# Designing a minibinder for the iron-sulfur cluster assembly protein CyaY

Target, CyaY from Gammaproteobacteria: MNNAEYIEIAEALYEVIEDTLDNWSEPNGVALDYENASGVLTIDCEDTNTQVIISRQQATHQIWVAAKSGGFHLVHDDKVWRCTKTDETLGELLSRTCTEQSSADVSFHHVDNVMDD

Starting binder: PSPMERFLTARQQRAEELIVALIQFLGAPRGPSGREDREGKRLLREAIATIVEADRRLVEAQQ

Folding the sequences together gives this model.
Amino acid sequence: MNNAEYIEIAEALYEVIEDTLDNWSEPNGVALDYENASGVLTIDCEDTNTQVIISRQQATHQIWVAAKSGGFHLVHDDKVWRCTKTDETLGELLSRTCTEQSSADVSFHHVDNVMDD
Amino acid sequence: PSPMERFLTARQQRAEELIVALIQFLGAPRGPSGREDREGKRLLREAIATIVEADRRLVEAQQ
């Protein structure tokens, strides 16, 4: 994967993550707010006063996720972003961490199908 | 991996450990009364986000 391919894939990924958060938060009230600042996406888990942070790691072509349970690096395997430590997909990882850190079940499984856009 | 790549990875790991610890600190119980300082919590969240963004920019500035 070259830098241009990484940027394209990562931008598409962020659009799906933000869309998932928008569609979830509106019907369920404000339980997960978020902000994207220069490729650092911060999800505020207000029920527990914690965060899940997603950051682009362009130098290594990875995605980094910081959560209460730890830090996780993900690599793209031509289909999905997969965690190098737990073998979870990004959709599985975000679903788990956001659900653990909130009072509601949150699903991010759509992020595993990003390349259709 | 090159010596430079190893150095950047080690520095990045230390920054990542700090950020995770700050997330855990943010979520730590504030007391049995349940009273919380919403402004203080908001400021801590903003500080963490600022640290993450600053670290990412410093890493990107290196080639």

All structures and mutation effects here come from computer predictions, not measurements.

## The helix faces and the Asn49 edge

Problem: The first step makes I23W and E53I in the starting binder, our initial reference. Ile23 packs against the target's Ile53, Ala66, Ala67 and Lys68, while Glu53 grazes its Ser38 and Val40. Is this variant predicted to bind better?

Solution: No, far worse, and it cannot be placed reliably. Tryptophan may be too bulky for the site, though either mutation could be responsible.

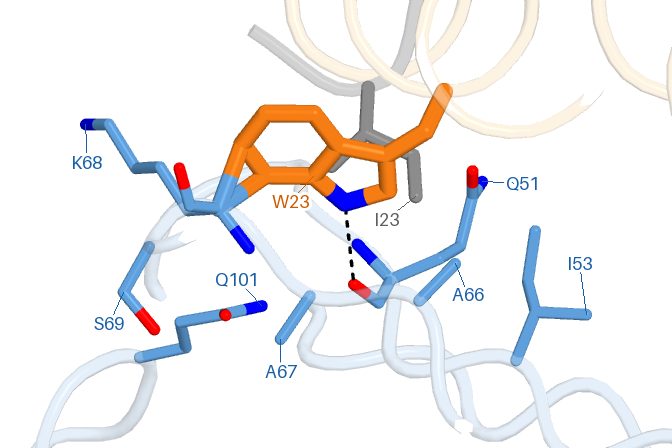
I23W near the target's Ile53, Ala66 and Lys68, with the old side chain gray, the new one orange and target residues blue. In every panel, a dashed line is a polar contact in that particular model; a bond that most other predictions lack is treated as absent in the text.

Problem: Glu16 packs against the target's Trp64 and His73 and hydrogen-bonds to the latter; Val52 rests on its Val40 and Ile53. Should E16D with V52D bind more tightly or more loosely?

Solution: Neither; predicted binding is similar, and the reference stays. The binder shifts, Asp52 leaves the hydrophobic patch, and Asp16 hydrogen-bonds to Trp64 and His73, perhaps compensating.

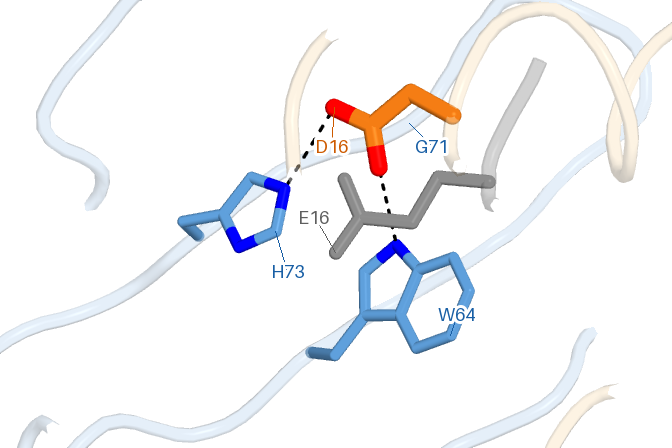
E16D beside the target's Trp64, Gly71 and His73.

Problem: Lys41 lies against the target's Asn49, and Arg45 against its Asp44 and Gln51. Do K41R and R45K weaken or strengthen the grip?

Solution: They strengthen the predicted grip, and both carry forward. Arg41 hydrogen-bonds to Asn49, and Lys45 forms a salt bridge with Asp44. Either polar link could explain the gain.

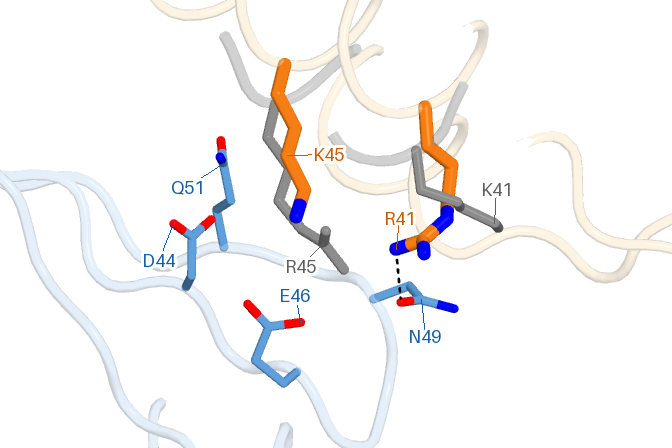
K41R and R45K near the target's Asp44, Asn49 and Gln51.

Problem: Pro29, in the binder's loop, has no lasting target contact. Would P29M bind less well?

Solution: No, it is predicted to bind better and becomes the reference. Met29 only brushes the target's Asn49, but the binder's Gly27 gains a backbone hydrogen bond there, and its Glu60 reaches the target's Gln58. Some packing around Asn49 is lost. Removing proline's rigid ring may let the loop settle differently.

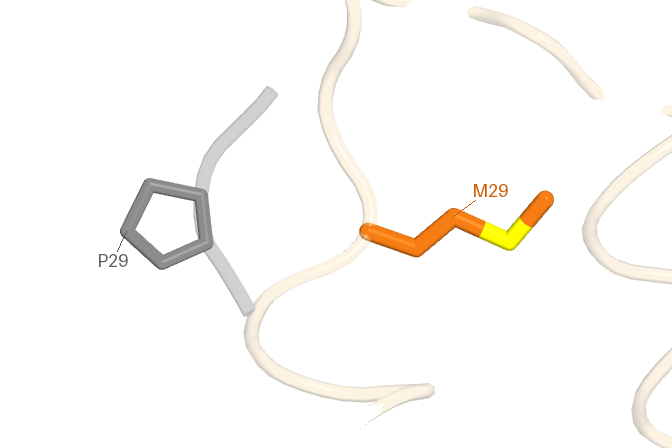
P29M, with the old binder overlaid on the new pose.

Problem: Gln12 hydrogen-bonds to the target's Gln57, and Glu16 engages its Trp64 and His73. Should Q12N with E16Y bind worse than the reference?

Solution: Yes, far worse in the prediction, so both are dropped. Asn12 loses contact, Tyr16 just skims the target's Ser55, and the binder's Glu60 lets go too. The lost hydrogen bonds probably matter, but this step cannot separate the mutations.

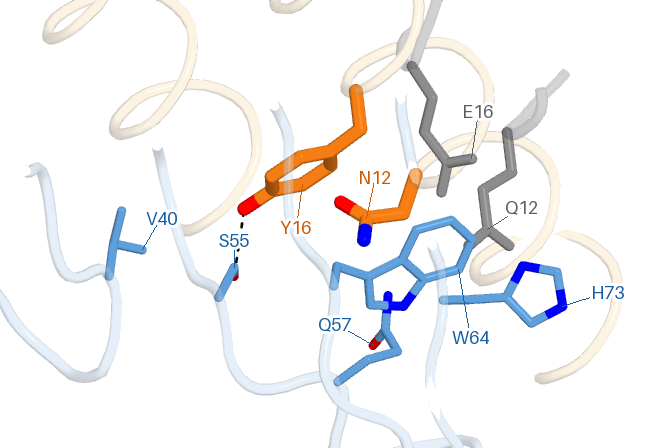
Q12N and E16Y near the target's Ser55, Gln57, Trp64 and His73.

Problem: Arg41 hydrogen-bonds to the target's Asn49, and Lys45 pairs with its Asp44. Is R41H with K45L predicted to be the better binder?

Solution: No, worse, and the reference stands. His41 keeps the hydrogen bond, while Leu45 settles against the target's Gln51. Losing the salt bridge is a plausible cause.

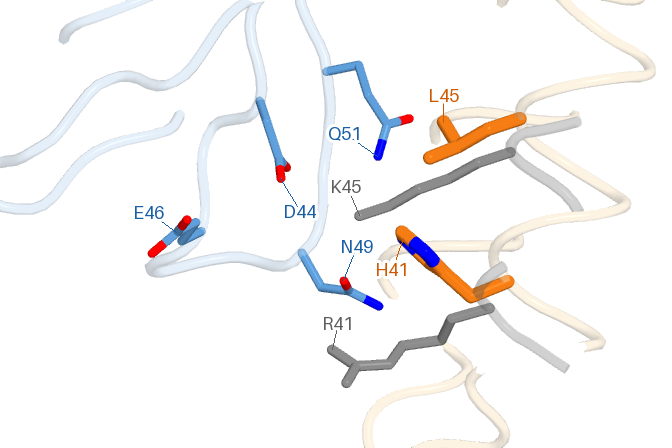
R41H and K45L near the target's Asp44, Asn49 and Gln51.

## Helix 1 and the polar rim

Problem: Ile19 packs against the target's Trp64. Does I19K bind more tightly or more loosely?

Solution: Far more loosely, by prediction, with no dependable binding pose, so Ile19 stays. Burying a charge at this hydrophobic contact is probably costly.

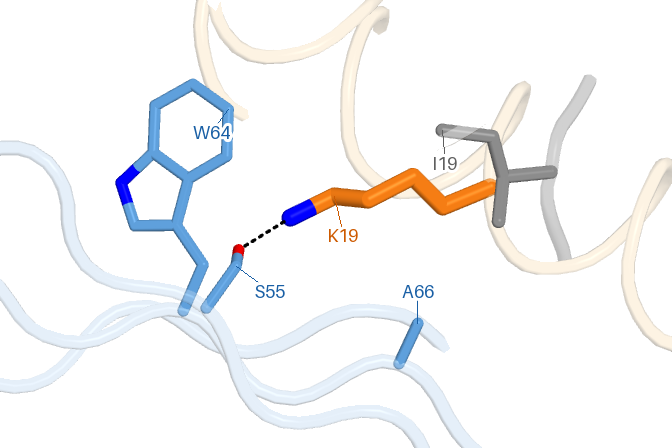
I19K near the target's Ser55, Trp64 and Ala66.

Problem: Leu18, on helix 1, makes no consistent target contact. Does L18R weaken or strengthen the grip?

Solution: It weakens the predicted grip and is set aside. Arg18 also stays clear of the target. The binder's Lys45 loses its salt bridge to the target's Asp44, but the contacts do not show why.

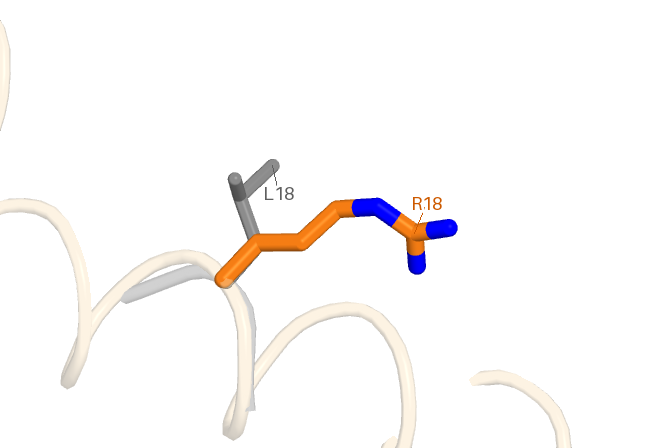
L18R, with no target residue close enough to draw.

Problem: The reference's Lys45 pairs with the target's Asp44. Would K45T bind less well?

Solution: Yes, it is predicted to, so lysine stays. Short, uncharged Thr45 only grazes the target's Gln51. This isolated mutation supports the value of the salt bridge.

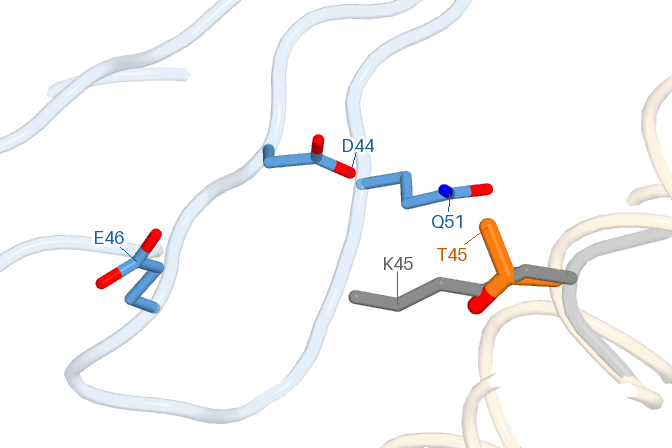
K45T near the target's Asp44, Glu46 and Gln51.

Problem: This step combines L18R and R41K. Leu18 is out of contact, and Arg41 hydrogen-bonds to the target's Asn49. Should the pair bind worse?

Solution: No, it is predicted to bind far better and becomes the reference. Lys41 keeps the bond, and Arg18 still touches no target residue. The binder shifts: its Glu16, Ile23 and Asp37 gain contacts with the target's Gln57, Gln51 and Asn49 respectively, while others, including Gly27's backbone bond, lapse. Since L18R alone scored worse, the benefit seems to depend on context, perhaps through the new pose.

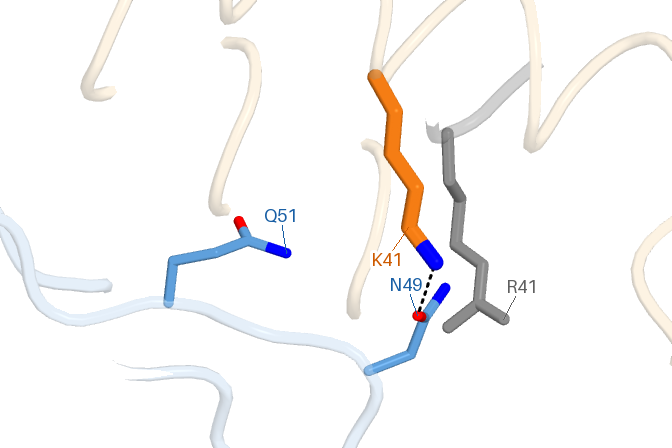
R41K near the target's Asn49 and Gln51, with the old binder overlaid on the new pose.

Problem: Gln24 lies against the target's Lys68 and hydrogen-bonds to its backbone. Is Q24A predicted to bind better?

Solution: No, comparably, and it is not adopted. Ala24 hardly reaches Lys68, suggesting that this bond contributes little.

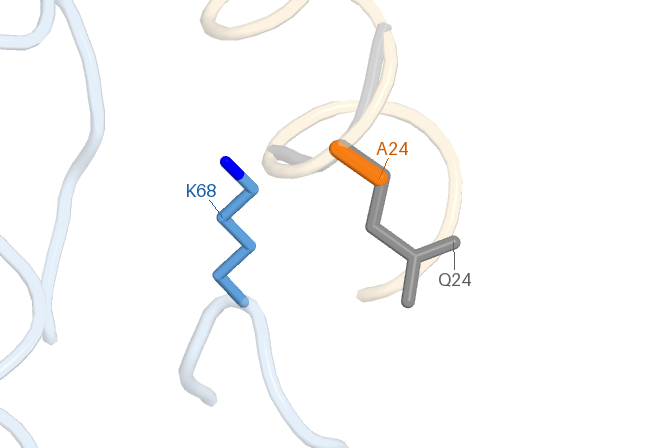
Q24A beside the target's Lys68.

## Along helix 2

Problem: Ala61 has no regular contact with the target. Does A61L bind more tightly or more loosely?

Solution: Neither; predicted binding is about equal, so alanine stays. Leu61 likewise finds no partner, which probably explains the result.

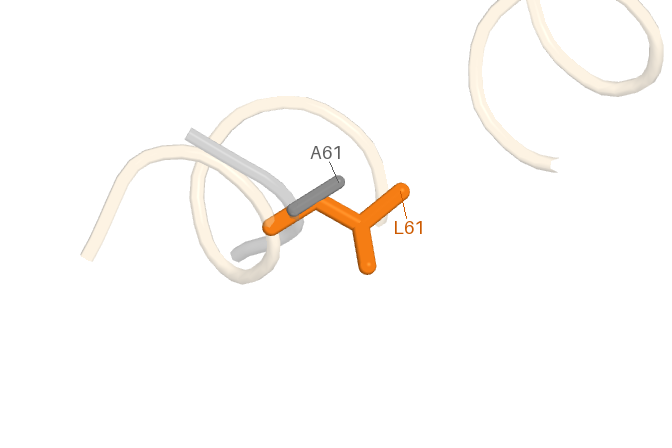
A61L, with no target residue close enough to draw.

Problem: Ile51 rests on the target's Trp64, and Val59 on its Gln58 and Ala59. Do I51F and V59I weaken or strengthen the grip?

Solution: The predicted grip is essentially unchanged, as is the reference. Phe51 additionally reaches the target's Ser55 and Gln57, and Ile59 keeps the same partners. Larger hydrophobic side chains apparently fit without adding much.

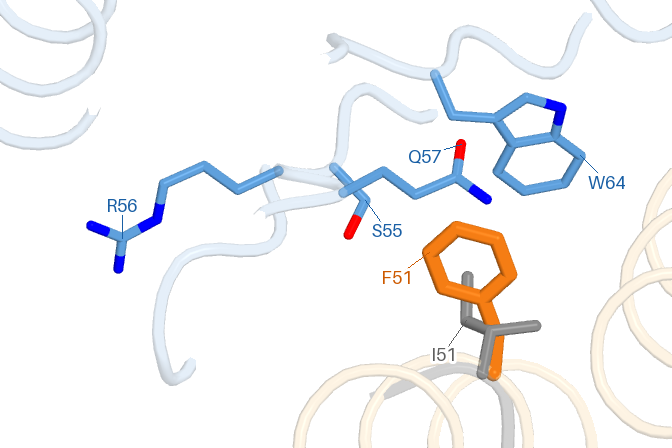
I51F near the target's Ser55, Gln57 and Trp64.

Problem: Lys41 hydrogen-bonds to the target's Asn49, while the binder's Glu46 has no stable contact. Would K41R with E46F bind less well?

Solution: No, about as well in the model, and neither is kept. Arg41 retains the bond and adds a salt bridge to the target's Asp44; Phe46 stays out of contact. Either basic residue seems acceptable at position 41, so lysine alone may not explain the earlier large gain.

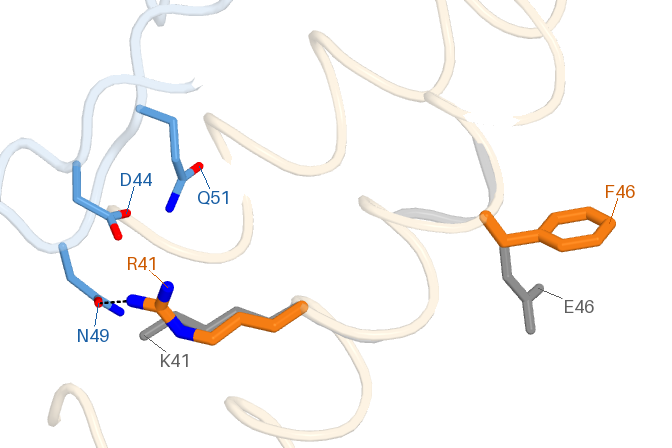
K41R and E46F, with the target's Asp44, Asn49 and Gln51.

## From Trp64 to Lys68

Problem: Glu16 now hydrogen-bonds to the target's Gln57 and His73 and packs against its Trp64. Should E16L bind worse?

Solution: Yes, far worse by prediction, with no trustworthy placement, so Glu16 stays. Leucine cannot make those bonds. Together with the aspartate and tyrosine variants, this suggests the site favors a carboxylate.

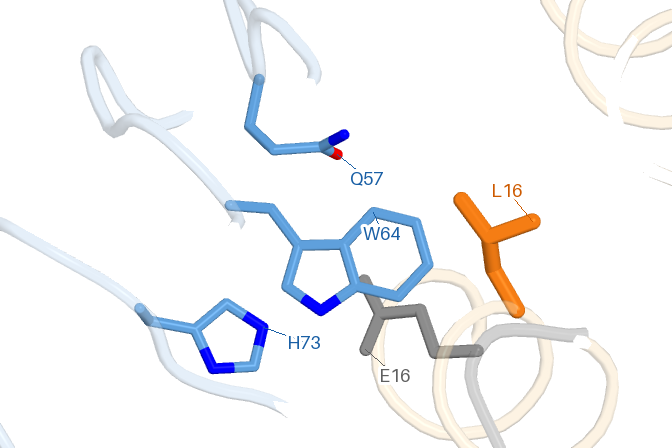
E16L near the target's Gln57, Trp64 and His73.

Problem: Ile19 sits on the target's Trp64, and Val20 on its Gly70. Is I19V with V20L predicted to bind better?

Solution: No, comparably, and the reference holds. Val19 keeps Trp64, and Leu20 spreads onto the target's Ala66 and Gly71. Losses elsewhere, including Glu16's bond to the target's His73, may offset the added packing.

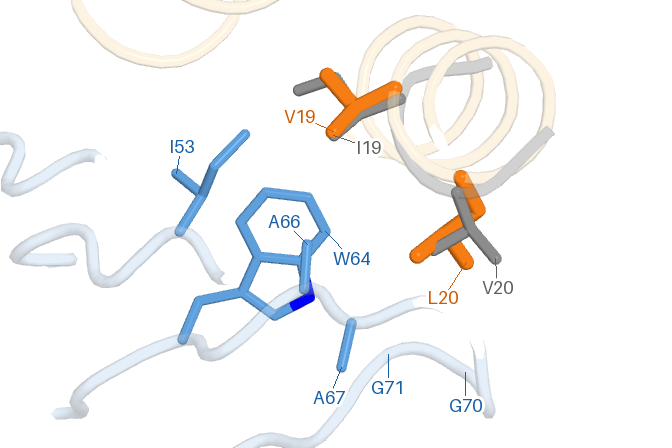
I19V and V20L near the target's Trp64, Ala66, Gly70 and Gly71.

Problem: Gln24 touches the target's Lys68 and bonds to its backbone. Does Q24R bind more tightly or more loosely?

Solution: Neither; the prediction is much the same, and Gln24 stays. Arg24 keeps those contacts and adds a hydrogen bond to the target's Ser69 backbone. As with alanine, bonding here seems to matter little.

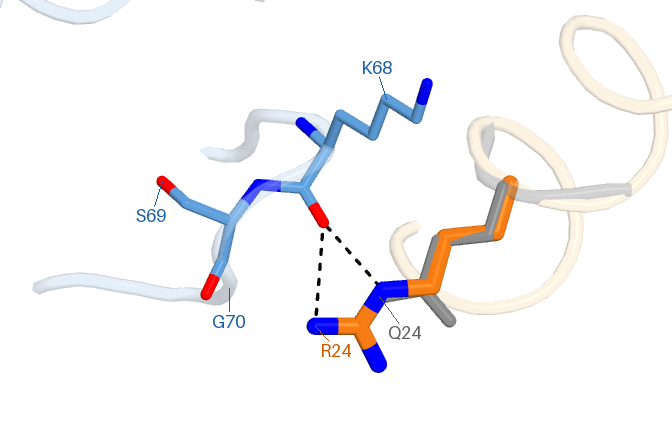
Q24R beside the target's Lys68, Ser69 and Gly70.

## What CyaY wants from a binder

The best design carries L18R, P29M and R45K, with position 41 back at lysine. It is predicted to bind far better than the start, through a confidently modelled interface.

Final binder: PSPMERFLTARQQRAEERIVALIQFLGAMRGPSGREDREGKRLLKEAIATIVEADRRLVEAQQ

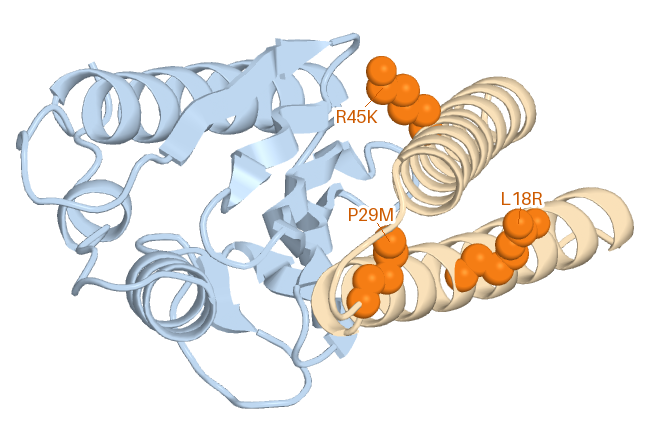
The final complex, with the target pale blue, the binder pale orange and side chains that differ from the start as orange spheres.

The predictions favor an acidic residue at binder position 16, facing the target's Gln57, Trp64 and His73, and an aliphatic one at 19, against Trp64. The binder's Val20, Ile23, Leu44, Ile48 and Ile51 extend the hydrophobic packing across the target's sheet, although none was tested alone.

At the target's Asn49 edge, the models favor lysine or arginine at binder position 41 and methionine over proline at 29. Lysine at 45 beats threonine, probably by pairing with the target's Asp44, though that bridge is not among the final design's main contacts. At the other end, the binder's Asp55, Leu58, Val59 and Gln62 hold the target's Gln58–Ala59 loop.

The predictions argue against leucine at binder position 16, lysine at 19 and, less certainly, tyrosine at 16 or tryptophan at 23. Positions 24 and 61 look tolerant, and extra contacts alone do not ensure a predicted gain. Positions outside the interface, such as 18, can still matter and are best judged in combination.